Side-chain changes in a minibinder designed against RuvC

The target was the crossover junction endodeoxyribonuclease RuvC from Alphaproteobacteria.

Target sequence: MRLIGLDPSLTRTGWGIIDVKGRDFAFVASGAVRTNPKQTMAERLGHLDCELGKVLETHGPAEAALEQIFVNRNPRSTLALGLARGAVFVSVARRQMPVHEYAPATVKQAVTGQGNASKERVAALVRALLPKATLETHDASDALAVAICHANHARSHARLVVTGGCP

Starting sequence of the 70-residue minibinder: DPDHYLSYMQVDNHIRIAENLMKRGAPLSDLKFHARQLRKFAERAPDEESKERLRAAARRLEARIREAEQ

Computed backbone of the complex, before any changes:
């Protein structure tokens, strides 16, 4: 099963793709979609949708995963983030892909075993886990962390069935 | 509570991290940190086989650390 993790941002939306087979997974691709801050909101969101659409069509992931957000006290940054997330949700939903959301602590626990791990620790362990990934920014590593988190949760129920002695 | 027991995938991932850290020649601080985590993870292993796999991986990192500190 191929999974895409997404880290929406109006300026730079991170994405990361892994293939999952049983308890194994492998790096497929990662990157970021950047928008021009001097363009209108409509132009930026349209560009985000267009470029993410190319990623989704090129790699054909079966499911998408995102990190949950919490409203903060900065209304402008919250609105911009919400608009970028909305564009990402529409892009994924138009392709009839299931979308899963995870709390930040859940993502950190999945990668590091600790829900309060630093972003630097998460990035370091993502690099160690996926050595073929080129991670120049935190955006791609954060997106891959979400994909790994989803892989863990998608397989948690199979733990009980597999260990029950079925060959 | 997601911290009570590791999934089999999480066990495999943490062992794979240990192997890749050693293969890449990662900084000694990363080896030390992960060796401590593997021993903590063994206490949360889903079964006895997984517990021993985690402990064995920790011993491999610890041996590499001892070699580097000589």
């Amino acid at each position: 099963m191929r999974l895409i993790g997404l880290d929406p941002s109006l300026t730079r939306t991170g994405w990361g793709i892994i293939d999952v087979k049983g308890r194994d997974f492998a790096f497929v691709a990662s990157g970021a979609v950047r928008t021009n801050p001097k363009q209108t909101m409509a132009e930026r969101l349209g560009h985000l949708d267009c470029e993410l659409g190319k990623v989704l069509e090129t790699h054909g992931p079966a499911e998408a995963a995102l990190e949950q957000i919490f409203v903060n006290r900065n209304p402008r940054s919250t609105l911009a983030l919400g608009l970028a997330r909305g564009a990402v949700f529409v892009s994924v939903a138009r392709r009839q892909m299931p979308v899963h959301e995870y709390a930040p602590a859940t993502v950190k626990q999945a990668v590091t075993g600790q829900g309060n791990a630093s972003k630097e620790r998460v990035a370091a362990l993502v690099r160690a886990l996926l050595p073929k990934a080129t991670l120049e920014t935190h955006d791609a590593s954060d997106a891959l962390a979400v994909a790994i988190c989803h892989a863990n949760h998608a397989r948690s129920h199979a733990r009980l069935v597999v260990t029950g002695g079925c060959p | 509570d997601p911290d009570h027991y590791l999934s089999y995938m999480q066990v495999d991932n943490h062992i794979r991290i240990a192997e890749n850290l050693m293969k890449r020649g990662a900084p000694l601080s990363d080896l030390k940190f992960h060796a401590r985590q593997l021993r903590k993870f063994a206490e949360r292993a889903p079964d006895e086989e997984s517990k021993e796999r985690l402990r064995a991986a920790a011993r491999r990192l610890e041996a590499r650390i001892r070699e580097a500190e000589q």

All structures and binding effects described here were computed, and none was measured.

In the Q10R/F33L mutant, binding was expected to decrease relative to the starting design. Gln10, in the binder's first helix, had grazed the target's Gln109, Ala110 and Asn152, while Phe33, in the second helix, had rested against the target's Arg121. The mutant could not be placed reliably on the target, so its contacts were unknown. Leucine lacks the flat ring that can lie along an arginine, but the added charge at position 10 may equally have been responsible.

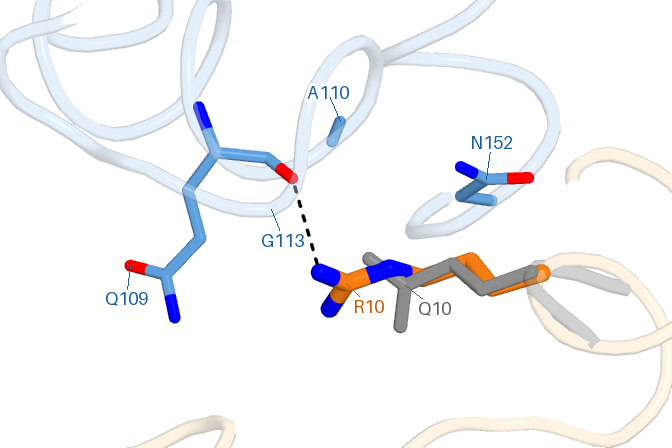
The Q10R change near target Gln109, Ala110 and Asn152, with the old side chain in gray, the new one in orange and target residues in blue. Here and below, any dashes link polar atoms that lie close in one sampled model; the text counts only contacts that most of the models share.

As a result of D3L/L21V, predicted affinity was essentially neither gained nor lost. The binder's Asp3, in the N-terminal loop, had only brushed the target's Gln109, and Leu21, in the first helix, had only brushed the target's Ala128. Neither replacement kept a steady contact, which suggested that these marginal interactions contributed little at this stage. The starting design was retained.

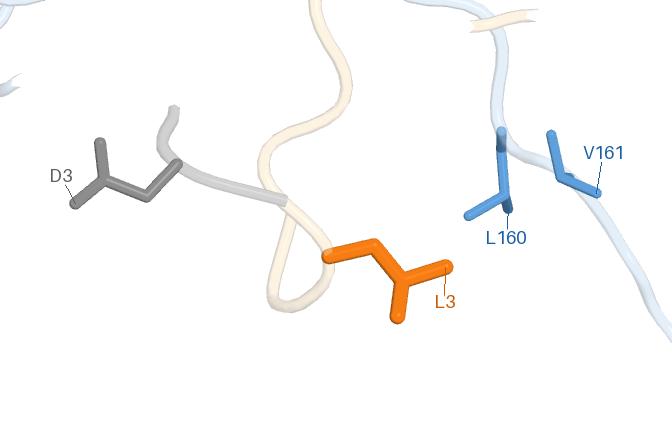
The D3L change near target Leu160 and Val161, with the old binder laid onto the new pose.

The complex formed with R16Q/I17W was likely looser than that of the starting design. In the binder's first helix, Arg16 had formed a salt bridge with the target's Asp24 and leaned on its Leu129, while Ile17 had sat against the target's Leu125, Ala128 and Leu129. No dependable binding mode emerged. Glutamine removed the charge that complemented Asp24, and tryptophan may have been a poor shape for the hydrophobic patch.

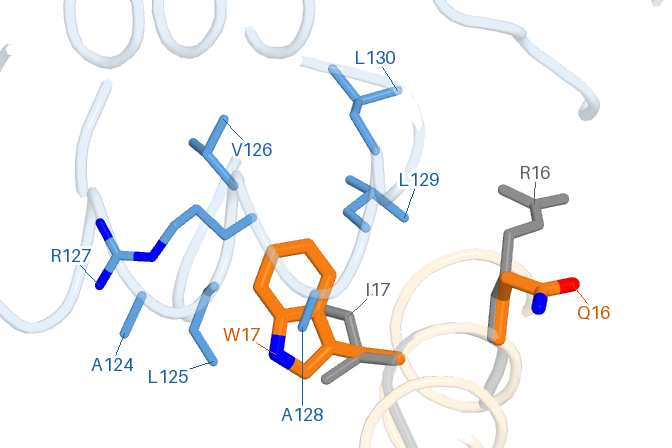
The R16Q/I17W changes near target Leu125, Ala128 and Leu129, with the mutant laid onto the earlier design's pose.

For D12K/N20V, the computed result was a loss of binding relative to the starting design. The binder's Asp12 had formed a salt bridge with the target's Arg23, and its Asn20, further along the first helix, had hydrogen-bonded to the backbone of target Ala128. The mutant's position was uncertain, but both changes were plausible liabilities: lysine would repel Arg23, and a valine side chain cannot form hydrogen bonds.

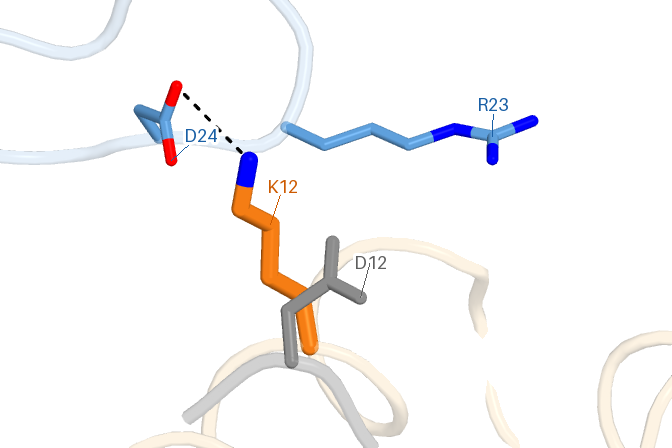
The D12K change beside target Arg23 and Asp24.

With Y8H/R16K, binding was expected to increase greatly over the starting design. In the first helix, the binder's His8 lay against the target's Arg23, as Tyr8 had, and added a hydrogen bond to the target's Arg159. Lys16 gave up the salt bridge to target Asp24 and made only glancing contact there. Elsewhere, the binder's Gln10, Asn20 and Phe33 settled against target Asn152, Ala128 and Thr112, respectively, while its His14 lost its packing with Thr112 and its Arg44 lost a hydrogen bond to the Gly113 backbone. This mixed exchange did not fully explain so large a gain. The mutant became the best design so far, and both changes were carried forward.

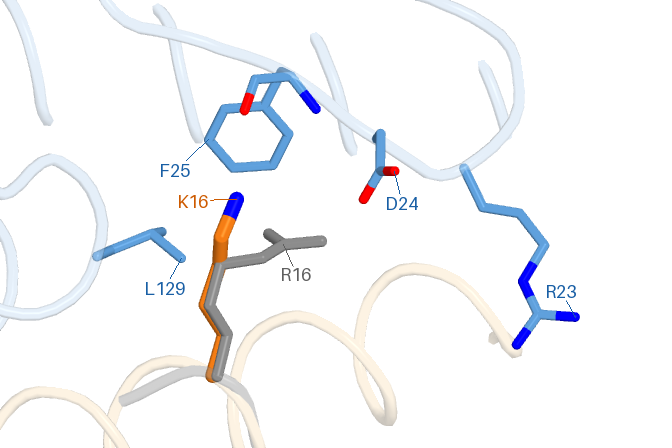
The R16K change near target Arg23, Asp24, Phe25 and Leu129.

As a result of N20F/D30N/F33M, much predicted affinity was lost relative to the best design so far. The binder's Asn20 had hydrogen-bonded to the backbone of target Ala128. In its second helix, Asp30 had formed a salt bridge with the target's Arg121, and Phe33 had nestled among target Thr112, Gln114, Arg121 and Leu125. The mutant had no credible placement, perhaps because it removed a hydrogen-bonding amide, a complementary charge and an aromatic ring at once.

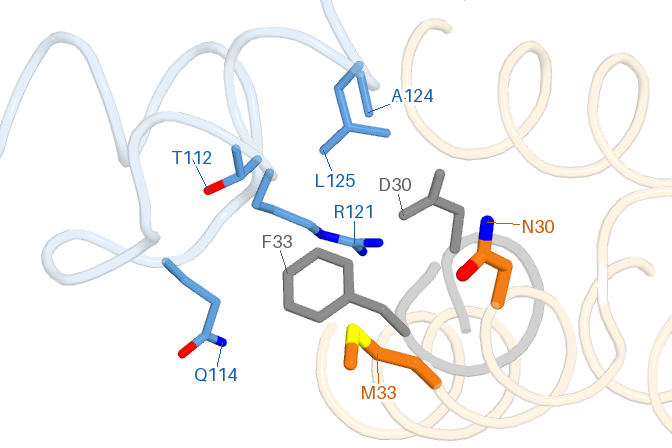
The D30N/F33M changes near target Thr112, Gln114, Arg121 and Leu125.

The complex bearing L21A/F33H/R44K was likely far looser than that of the best design so far. The binder's Leu21 by now rested against the target's Ala128, Phe33 occupied the site beside target Arg121 and Leu125, and Arg44, in the second helix, only skimmed target Gln109. The new arrangement could not be modelled with confidence. Alanine and histidine both offer less hydrophobic surface than the residues they replaced, which seemed a likelier cause than the conservative change at position 44.

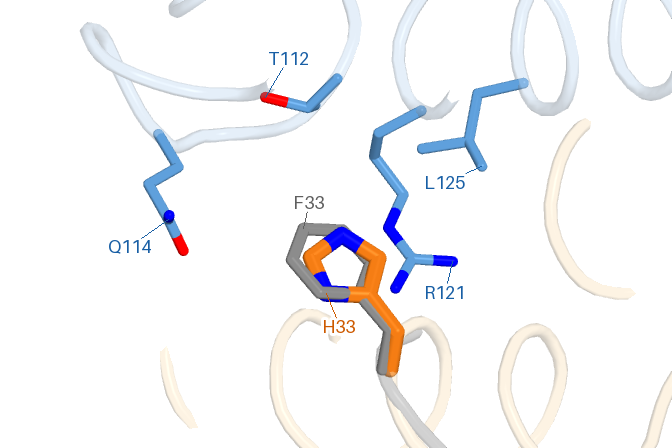
The F33H change near target Thr112, Gln114, Arg121 and Leu125, with the mutant laid onto the earlier design's pose.

For Q10N/I17L/N20E, the prediction was a large loss of binding relative to the best design so far. Along the binder's first helix, Gln10 had lain against the target's Asn152, Ile17 had covered the target's leucine patch, and Asn20 had bonded to the backbone of target Ala128. No reliable complex was obtained. Asparagine shortened the reach at position 10, leucine moved the branch point at position 17, and glutamate cannot ordinarily donate a hydrogen bond to a backbone carbonyl.

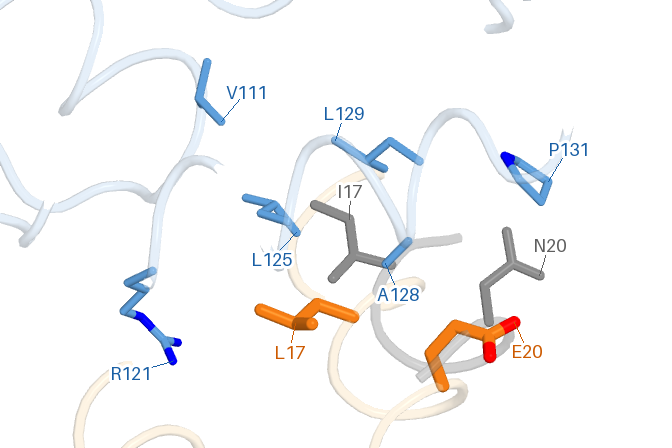
The I17L/N20E changes near target Leu125, Ala128 and Leu129.

With M9E/R53M, binding was expected to fall far below that of the best design so far. The binder's Met9 had lain against the target's Arg23 and Arg155. Glu9 instead met target Asn152, Arg155 and Ser156, hydrogen-bonded to the Ser156 backbone and formed a salt bridge with Arg159. Met53, in the binder's third helix, removed a positive charge from near target Arg23. These interactions looked favorable, but the binder shifted, and its His8, Gln10 and Asn20 lost their packing against target Arg23, Asn152 and Ala128. The polar contacts gained apparently did not compensate for the original fit.

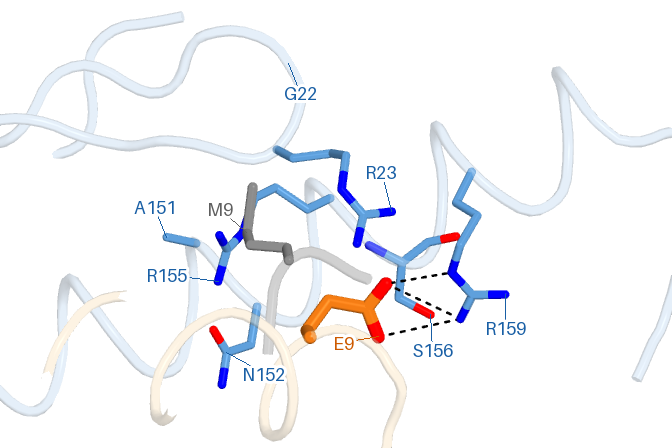
The M9E change near target Arg23, Asn152, Arg155, Ser156 and Arg159.

As a result of L21M/F41K, predicted affinity dropped sharply from that of the best design so far. The binder's Leu21 had contacted target Ala128, and Phe41, in the second helix, had covered target Gly113. The mutant found no well-defined position. Glycine leaves the backbone exposed to a flat ring, and a flexible, charged lysine may have been a poor substitute, although its effect could not be separated from that of Met21.

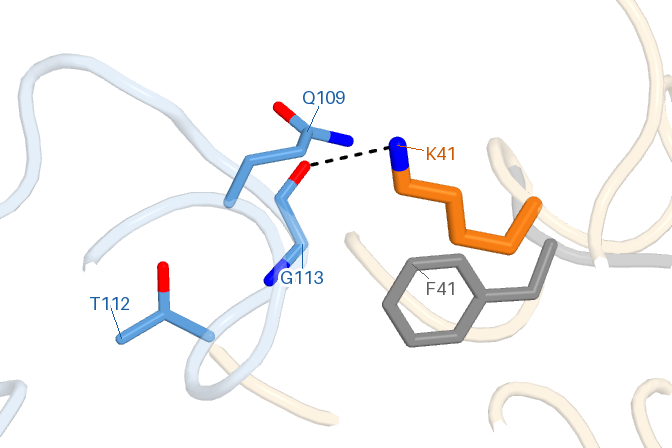
The F41K change near target Gln109, Thr112 and Gly113.

The complex bearing S7T/H14Y was likely far tighter than that of the best design so far. In the first helix, the binder's His14 had only just reached the target's Ala110 and Val111, whereas Tyr14 hydrogen-bonded to the Ala110 backbone, presumably through its more distant hydroxyl. In the binder's N-terminal loop, Ser7 had grazed target Arg159, and Thr7 made no lasting contact. The contacts thus pointed to tyrosine, though it was not tested alone. Both changes were kept, and this mutant became the best design so far.

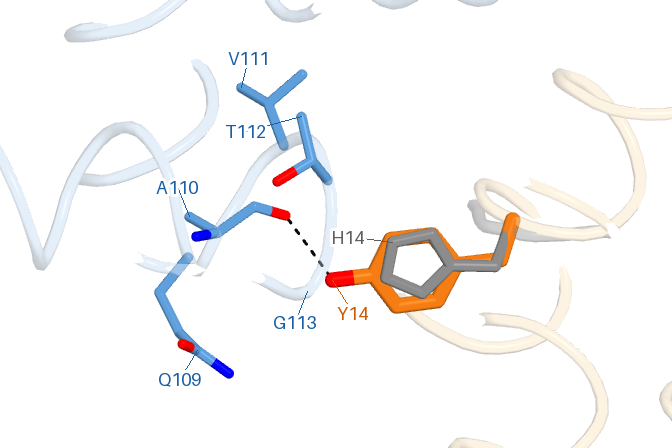
The H14Y change near target Ala110, Val111 and Thr112.

For M9L/N13M/R24M, the computed result was a gain in binding over the best design so far. All three changes lay in the binder's first helix. Leu9 kept methionine's contacts with target Arg23 and Phe25 and exchanged Ala151 for Val20. Met13 met the target's Phe25 and Leu129, as Asn13 had, but with a nonpolar side chain better suited to them. The binder's Arg24 had been close to the like-charged target Arg127, whereas Met24 settled against target Ala128. The binder's Lys16 also gained a salt bridge to target Asp24 and a hydrogen bond to the Phe25 backbone, although its Ile17 lost contact with Ala128. Better hydrophobic matching and less repulsion probably both helped, and the mutant was carried forward as the best design so far.

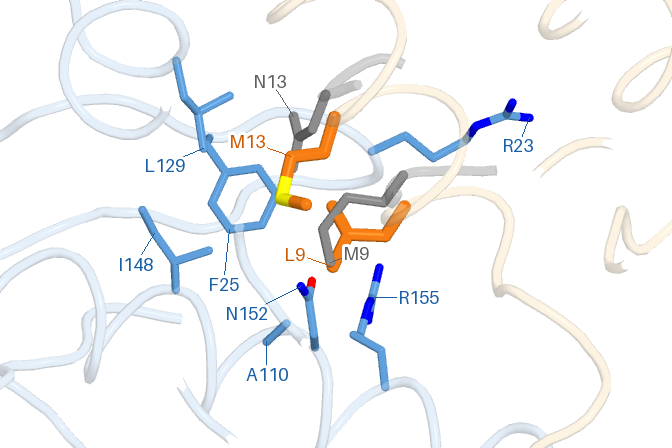
The M9L/N13M changes near target Arg23, Phe25 and Leu129.

With M13E/Y14Q, binding was expected to decrease steeply relative to the best design so far. The binder's Glu13 still met the target's Phe25 and Leu129, but placed a charge against these nonpolar residues. Gln14 lost the hydrogen bond to the target's Ala110 backbone and found no steady partner. The binder's Leu9 also left target Val20, and its Gln37 lost a hydrogen bond to the target's Thr112 backbone. The result was consistent with a preference for a nonpolar residue at position 13 and tyrosine at 14.

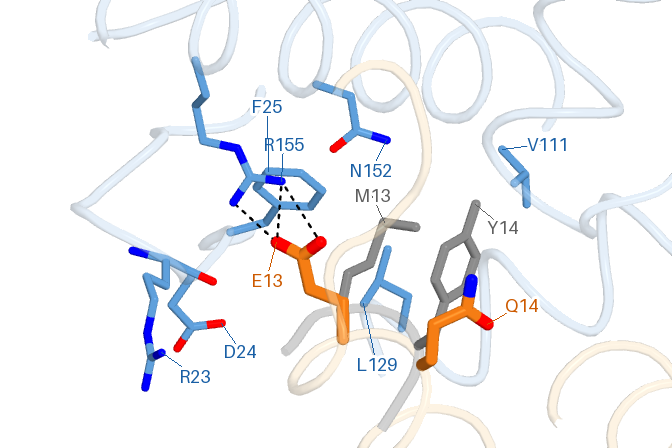
The M13E/Y14Q changes near target Phe25, Val111 and Leu129.

As a result of Q10V/I17L, predicted affinity was lost relative to the best design so far. The binder's Val10 still contacted the target's Asn152, and Leu17 added target Ala128 to the Leu125 and Leu129 that isoleucine had touched. However, the binder's Leu9 lost target Val20 and Phe25, and its Lys16 lost the bond to the Phe25 backbone. The local contacts did not explain the loss, which may have reflected a subtle reseating of the first helix.

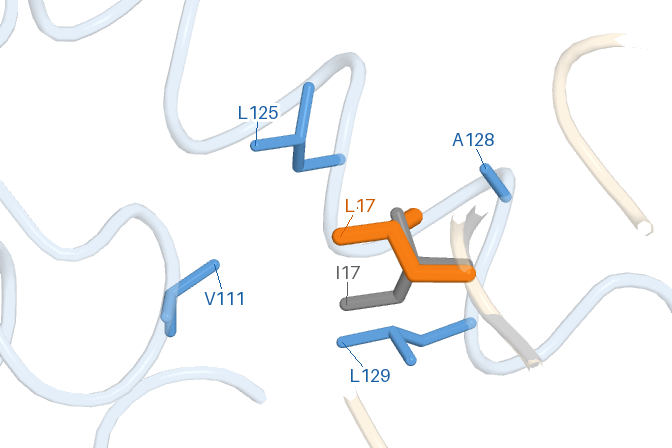
The I17L change near target Leu125, Ala128 and Leu129.

The complex bearing Y14E/F33H was likely much looser than that of the best design so far. The binder's Tyr14 had bonded to the backbone of target Ala110, and Phe33 had lain against target Thr112, Gln114 and Arg121. No trustworthy arrangement was found. Glutamate probably could not reproduce the tyrosine's hydrogen bond, and histidine again put a smaller, more polar ring at position 33.

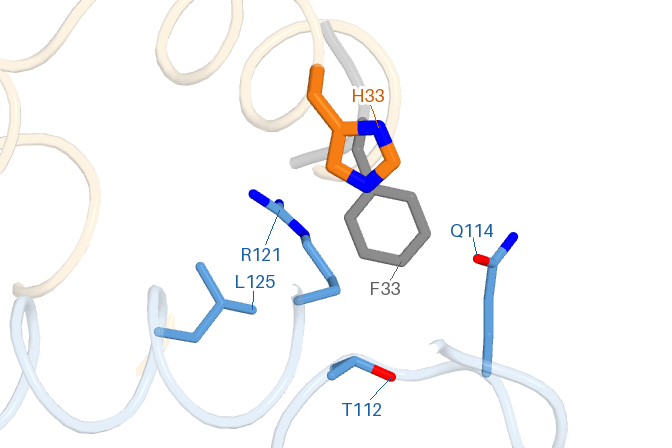
The F33H change near target Thr112, Gln114, Arg121 and Leu125.

For I17Y/F41Y/P46I, the prediction was a large loss of binding relative to the best design so far. The binder's Tyr17 hydrogen-bonded to the target's Arg121 and lay against its Ala124, Leu125 and Ala128, but left Leu129. Tyr41 moved from target Gly113 to Thr112 and bonded to its backbone, while binder position 46, in a loop, had no stable contact before or after. Despite further gains around target Ala151 and Asn152, the binder's Leu9, Gln10 and Lys16 lost their interactions with target Val20, Asn152 and Asp24, respectively. The larger side chains may have made their new bonds at the expense of the first helix's fit.

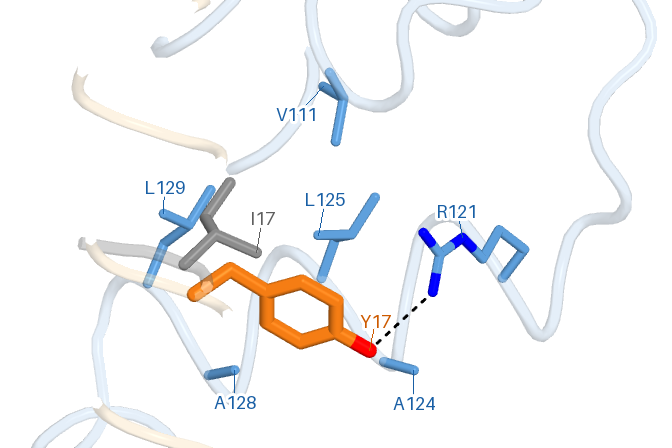
The I17Y change near target Arg121, Ala124, Leu125, Ala128 and Leu129.

With L21A/F33I, binding was expected to fall well short of the best design so far, and by a large margin. The binder's Leu21 had contacted target Ala128, and Phe33 had contacted target Thr112, Gln114 and Arg121. Neither smaller replacement held a steady contact. The binder shifted, its His8 and Leu9 leaving target Arg23 and Leu9 moving to target Ala151 and Asn152. The original side chains may therefore have helped to fix the orientation of the whole binder.

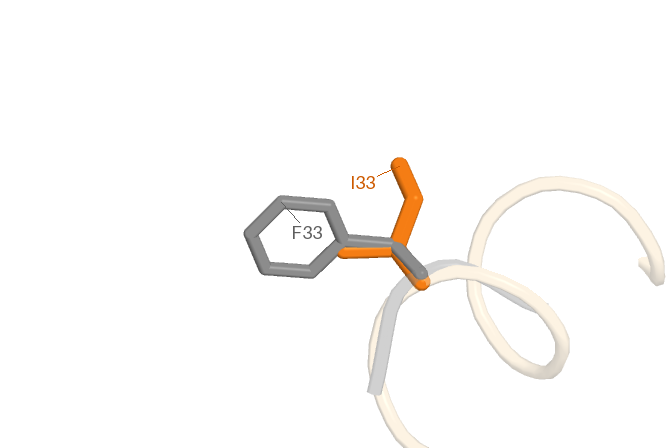
The F33I change, with the old binder laid onto the new pose and no target residue close enough to be drawn.

The best design overall carried S7T/Y8H/M9L/N13M/H14Y/R16K/R24M. It was predicted to bind far better than the starting design, and its interface was modelled with confidence.

Final sequence: DPDHYLTHLQVDMYIKIAENLMKMGAPLSDLKFHARQLRKFAERAPDEESKERLRAAARRLEARIREAEQ

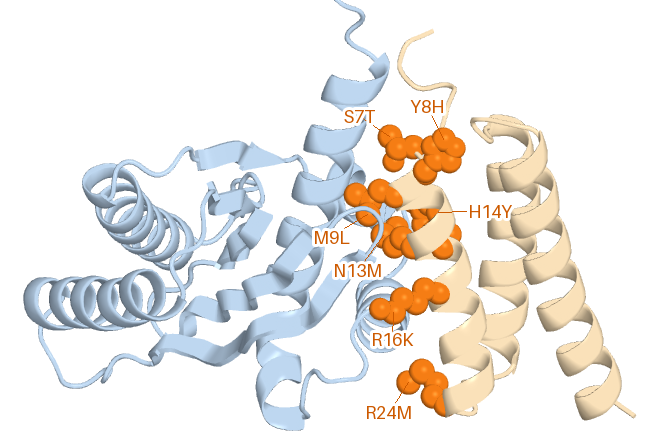
The whole final complex, with the target in pale blue, the binder in pale orange and the side chains that differ from the start as orange spheres.

The predictions favored a binder whose first helix presented nonpolar side chains to the target's hydrophobic surface: Leu9 against Val20 and Phe25, Met13 against Phe25 and Leu129, Ile17 against Leu125 and Leu129, and Leu21 and Met24 against Ala128. Around these, they favored binder His8 and Asp12 at target Arg23, Gln10 at target Asn152, Lys16 at target Asp24, and Tyr14 and Asn20 bonding to the target backbone at Ala110 and Ala128. In the second helix, the favored arrangement had Asp30 and Phe33 at target Arg121, with Gln37 and Phe41 at the target's Thr112 and Gly113 segment.

Because changes were always made in groups, these preferences remained inferences. The predictions argued against glutamate at binder positions 9, 13 and 14, a positive charge at 12, alanine at 21, and the replacements tried for Gln10, Ile17, Asn20, Phe33 and Phe41. New hydrogen bonds and salt bridges were not favored where they came at the cost of the first helix's established packing.